Student: The target is a bacteriocin immunity protein from Weissella.

Target sequence: MFFNKQRRIDRLERAQVLDAVMGLQQVLNEADVINELLLVAQRVATRMERGEDARRWANRLVAYIDFSVFNRTFTLPDGAAPYVAQLREIGKLAGVNGAYRTDYGSAAQF

Starting antibody Fv: VH: QVQLVQSGAEVKKPGASVKVSCKASGYTFEDYAMNWMRQAPGQGLEWMGWIMPRYGVATYADKFQGRVTFTLDTSISTAYMELSRLRSDDTAVYYCARSDLYGKGGALDYWGQGTLVTVSS VL: DVVMTQSPLSLPVTLGQPASISCRSSQSLVDSFGRSLLHWYLQKPGQSPQLLIYLASKRASGVPDRFSGSGSGTDFTLKISRVEAEDVGVYYCMQSVTKLDTFGQGTKLEIK

All structures and outcomes here are computed predictions, not measurements.

Numbering each chain sequentially, with target residues unprefixed, what do H:Lys104Asp and L:Phe33Arg do? The heavy-chain lysine has no lasting contact; the light-chain phenylalanine rests against Leu28, Ala31, Val33, Thr75, Leu76 and Pro77.

Tutor: The mutant scores below the start and cannot be placed confidently on the target. Arginine may suit that largely nonpolar patch poorly, though either mutation could be responsible.

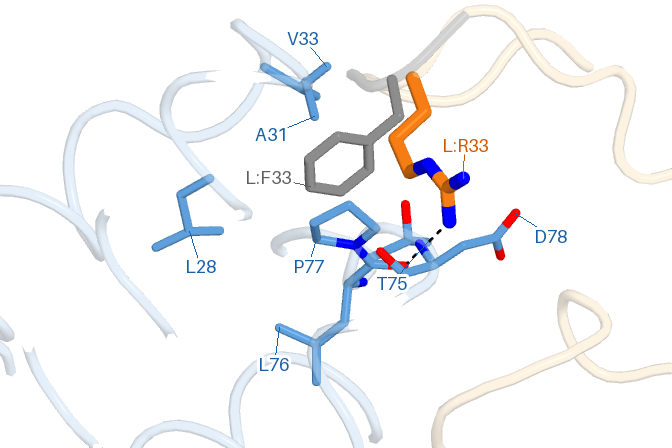
L:Phe33Arg near Val33, Thr75 and Pro77, with the old side chain gray, the new orange and target residues blue. In every panel, a dashed line is a polar contact in that particular model; the description keeps to bonds found in a majority of the models.

Student: What about H:Pro53Val with L:Ser32Arg? The proline makes no steady contact, and the serine grazes Val33 and Asn35.

Tutor: Predicted affinity is about the same, so the start stays. Valine makes no steady contact either, and arginine only brushes Val33 and Ile34.

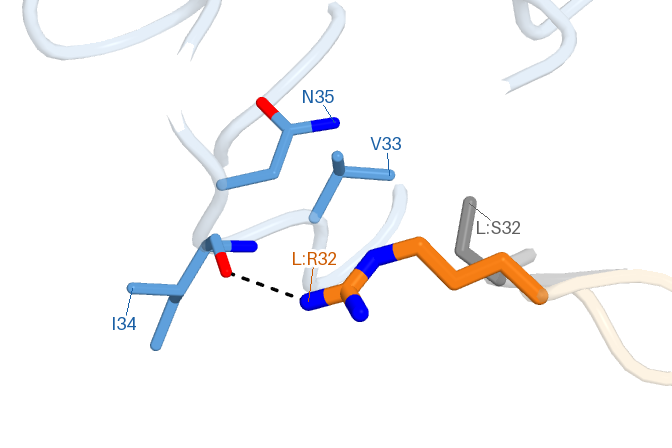
L:Ser32Arg beside Val33, Ile34 and Asn35.

Student: And H:Trp50Ile with H:Arg54Gly? The tryptophan lies against Phe70 and Arg72, the arginine against the similarly charged Arg88.

Tutor: This scores level with the start and is not kept. Isoleucine retains only Phe70, and glycine loses Arg88. Relieved repulsion might offset the lost packing.

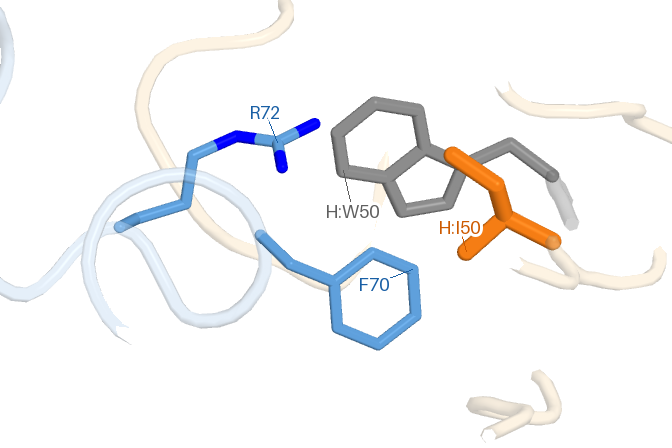
H:Trp50Ile beside Phe70 and Arg72.

Student: What does L:Ser32Asn do, where serine skims Val33 and Asn35?

Tutor: The prediction hardly moves, so serine stays. Asparagine meets Phe74 and hydrogen-bonds to the Thr75 backbone, perhaps only repaying the cost of shedding water.

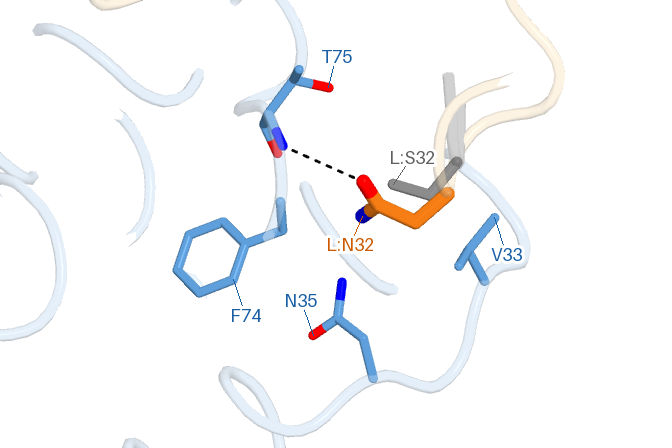
L:Ser32Asn with Val33, Asn35, Phe74 and Thr75.

Student: How about H:Gly106Ala with L:Ser96Thr? The glycine has no stable contact; the serine's backbone hydrogen-bonds to Arg72.

Tutor: That is a predicted gain, making this the best design so far. Threonine keeps the bond, alanine grazes Arg72, and Phe70 gains H:Thr59 and H:Leu101 while losing H:Val57. Either mutation might steady the loops.

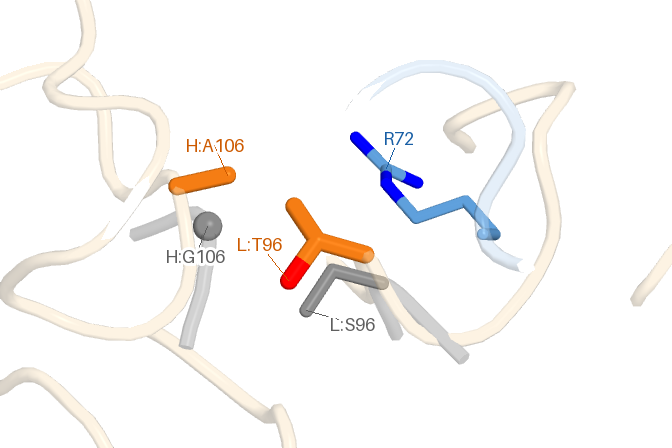
L:Ser96Thr and H:Gly106Ala around Arg72.

Student: Building on that, what of L:Val97Glu, where valine just reaches Arg72?

Tutor: Predicted affinity is essentially unchanged, and valine stays. Despite its opposite charge, glutamate also only grazes Arg72, forming no salt bridge.

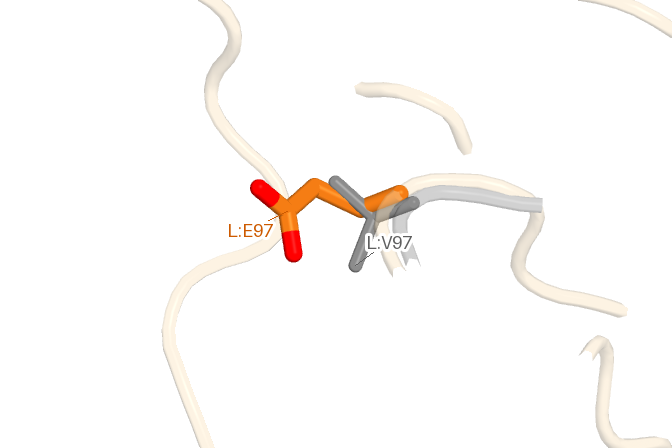
L:Val97Glu, with no target residue near enough to draw.

Student: And H:Tyr102Trp? This CDR-H3 tyrosine nestles against Ile65, Asp66, Val69, Leu76 and Val84, hydrogen-bonding to Asp66's side chain and backbone.

Tutor: It is expected to be a weaker binder than the best design so far. Tryptophan keeps only Val69 and Val84, and H:Leu101 loses Phe70. The site probably favors tyrosine's hydroxyl and smaller ring.

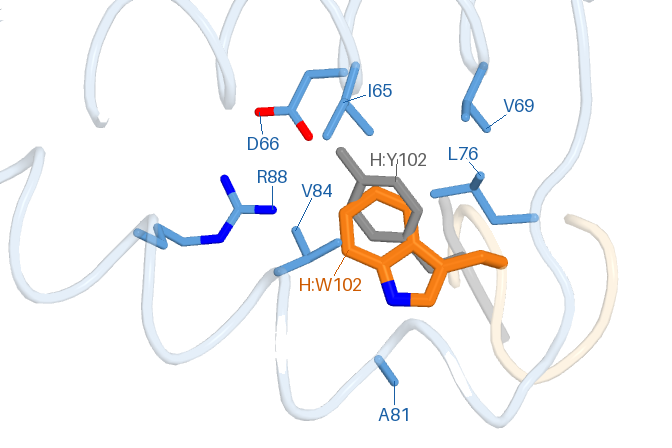
H:Tyr102Trp among Ile65, Asp66, Val69, Leu76 and Val84.

Student: What about L:Phe33Asn with L:Lys99Thr? The phenylalanine covers the patch around Val33 and Pro77; the lysine brushes Asn71 and Arg72.

Tutor: The pair gives a predicted loss. Asparagine hydrogen-bonds to Thr75 and keeps Pro77, while threonine settles against Asn71 and Arg72. Losing Leu28, Ala31 and Val33 may hurt, but so may replacing the lysine.

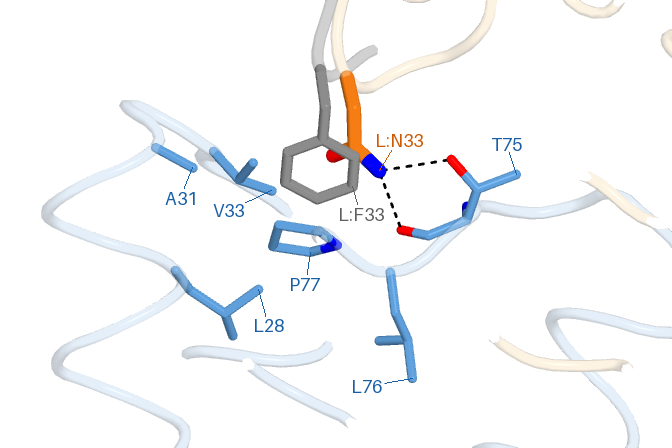
L:Phe33Asn with Leu28, Val33, Thr75 and Pro77.

Student: And L:Lys58Asn, in CDR-L2, where lysine lightly touches Asp78?

Tutor: It scores about level and is not kept. The contact disappears, suggesting it contributes little.

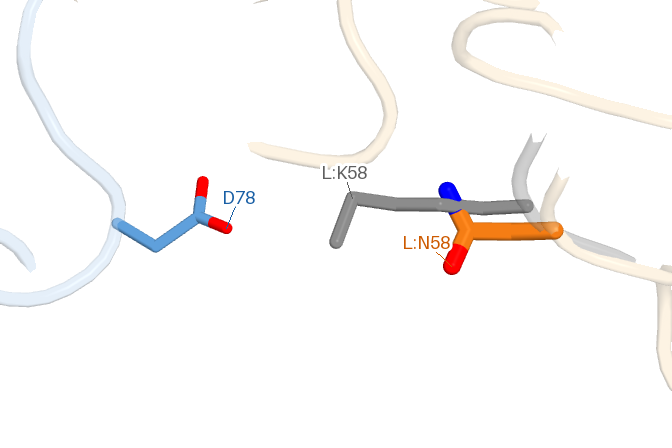
L:Lys58Asn near Asp78.

Student: Suppose L:Phe33Asn comes with L:Leu37Arg? The phenylalanine covers the same patch, and the leucine skims Thr75.

Tutor: Predicted affinity is higher, and both mutations carry forward. Asparagine hydrogen-bonds to Thr75 and the Leu76 backbone, while arginine leans on Thr75 despite Arg72's nearby positive charge. L:Ser32 gains hydrogen bonds to Thr75, though L:Arg35 loses its bond to Leu76. This polar network plausibly helps, but the same asparagine appears in a losing pair, so its partner matters.

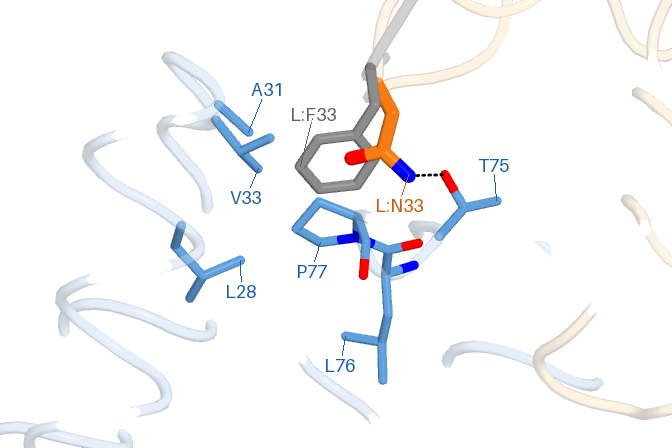
L:Phe33Asn beside Thr75, Leu76 and Pro77.

Student: What follows from H:Thr59Val with L:Lys99Tyr? The threonine now sits against Phe70, the lysine against Asn71.

Tutor: A large predicted loss. Valine leaves Phe70 and only grazes Asn71, while tyrosine keeps the Asn71 contact. Lost Phe70 packing may contribute, but the contacts hardly explain so large a drop.

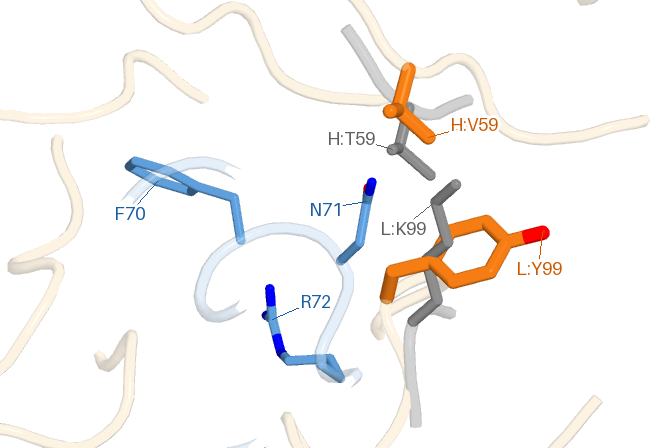
L:Lys99Tyr and H:Thr59Val with Phe70, Asn71 and Arg72.

Student: And H:Ile51Trp with L:Asn33Asp? The isoleucine brushes Phe70; the asparagine bonds to Thr75 and Leu76 and rests on Pro77.

Tutor: This scores below the best design so far. Tryptophan still only brushes Phe70, and aspartate loses the hydrogen bonds. Its side chain cannot donate them as an amide can, a plausible cause, though tryptophan's bulk may also matter.

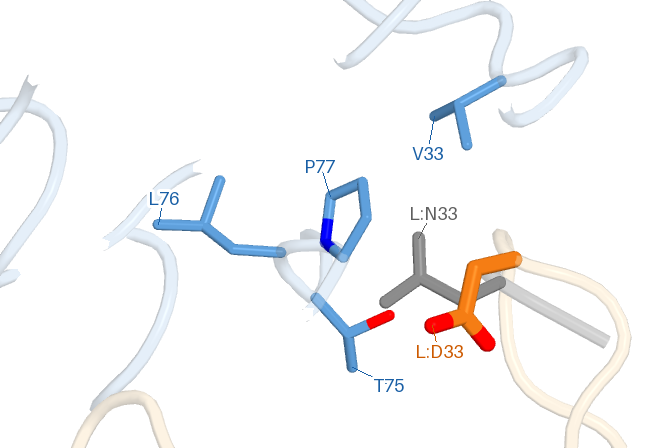
L:Asn33Asp near Val33, Thr75, Leu76 and Pro77.

Student: How about H:Arg54Tyr with L:Arg37Lys? The former arginine touches Arg88; the latter touches Thr75, near Arg72.

Tutor: Predicted affinity is lower. Tyrosine hydrogen-bonds to Asn59, but lysine loses Thr75 while remaining near Arg72, and H:Tyr102 loses its bond to the Asp66 backbone. Those losses may outweigh any relief from repulsion by Arg88.

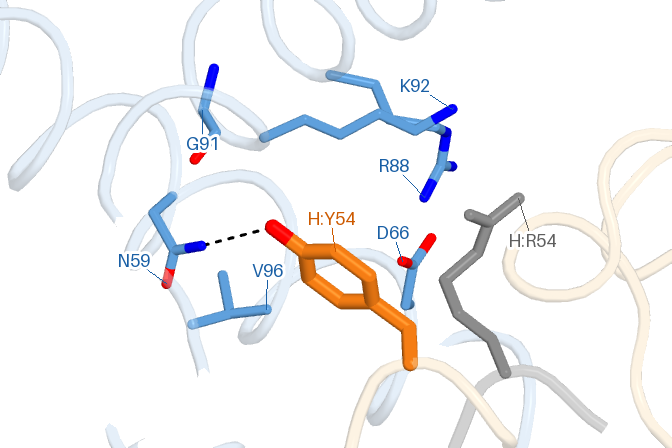
H:Arg54Tyr with Asn59, Asp66 and Arg88.

Student: What does L:Asn33Arg do alone, replacing the amide bonded to Thr75 and Leu76?

Tutor: The mutant is expected to be a far weaker binder. Arginine lies against Val33, Leu76 and Pro77 without those hydrogen bonds. A long, charged side chain apparently fits poorly here.

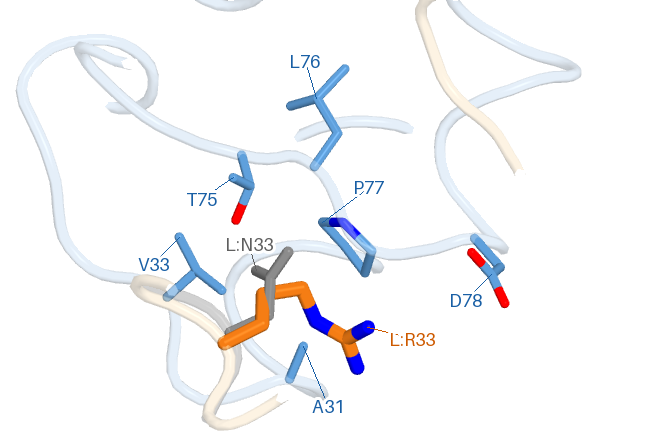
L:Asn33Arg among Val33, Thr75, Leu76 and Pro77.

Student: And H:Pro53Val alone, where proline still has no steady contact?

Tutor: It scores above the best design so far and replaces it. Valine makes no steady contact, and L:Asn33 loses its packing against Thr75, so contacts do not explain the gain. CDR-H2 may adjust in a context-dependent way, since this mutation alongside L:Ser32Arg leaves the start's prediction about unchanged.

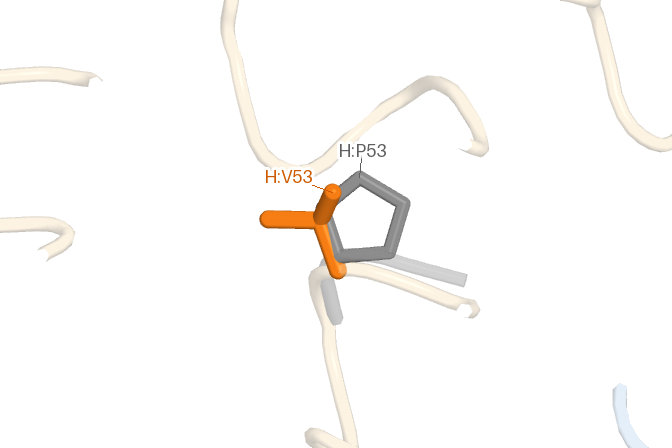
H:Pro53Val, with no target residue within drawing range.

Student: What about H:Tyr55Asn with L:Val97Asp? The tyrosine covers Ala63, Asp66, Phe67 and Tyr104 and hydrogen-bonds to Asp66; the valine grazes Arg72.

Tutor: Predicted affinity is much lower, and no reliable placement emerges. Losing the aromatic ring seems the likelier cause, as position L:97 tolerates glutamate, but neither mutation is isolated.

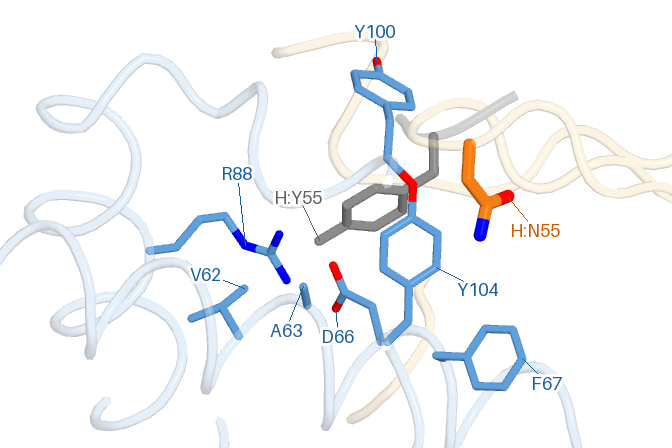
H:Tyr55Asn with Ala63, Asp66, Phe67 and Tyr104.

Student: And L:Arg37Lys alone, where arginine rests on Thr75 near Arg72?

Tutor: That brings a predicted loss, so arginine stays. Lysine has the same neighbors, although H:Tyr55 loses Tyr104. Arginine's broad, flat tip may fit better, but the local contacts do not show why.

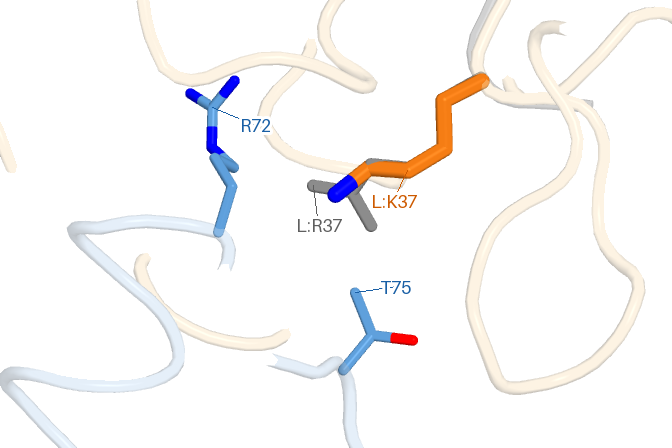
L:Arg37Lys beside Arg72 and Thr75.

Student: Which design ranks highest overall?

Tutor: The one carrying H:Pro53Val, H:Gly106Ala, L:Phe33Asn, L:Leu37Arg and L:Ser96Thr. It scores far above the start, with a confidently predicted interface.

Its sequence: VH: QVQLVQSGAEVKKPGASVKVSCKASGYTFEDYAMNWMRQAPGQGLEWMGWIMVRYGVATYADKFQGRVTFTLDTSISTAYMELSRLRSDDTAVYYCARSDLYGKGAALDYWGQGTLVTVSS VL: DVVMTQSPLSLPVTLGQPASISCRSSQSLVDSNGRSRLHWYLQKPGQSPQLLIYLASKRASGVPDRFSGSGSGTDFTLKISRVEAEDVGVYYCMQTVTKLDTFGQGTKLEIK

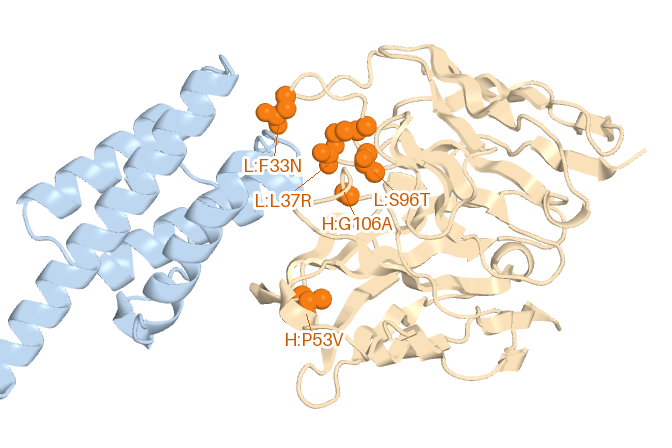
The whole complex, with the target pale blue, the binder pale orange and side chains that differ from the start as orange spheres.

Student: So what does this target want from a binder?

Tutor: Along the helix bearing Asp66 and Phe70, the predictions favor tyrosines at H:55 and H:102, which combine ring packing with hydrogen bonds to Asp66. H:Trp50, H:Met52, H:Thr59 and H:Leu101 give Phe70 largely nonpolar surroundings.

On the following loop, they favor polar partners. Arg72 takes a salt bridge from L:Asp101 and hydrogen bonds with the backbones of L:Thr96 and L:Thr98. Thr75 bonds to L:Asp31, L:Ser32 and a neutral amide at L:33, favored together with arginine at L:37. With little direct contact, valine at H:53 helps in this setting, as does alanine at H:106 paired with L:Thr96.

The predictions disfavor tryptophan at H:102, arginine at L:33 and lysine at L:37. Paired mutations also suggest, less certainly, avoiding aspartate at L:33 and leaving H:Tyr55, H:Thr59 and L:Lys99 in place.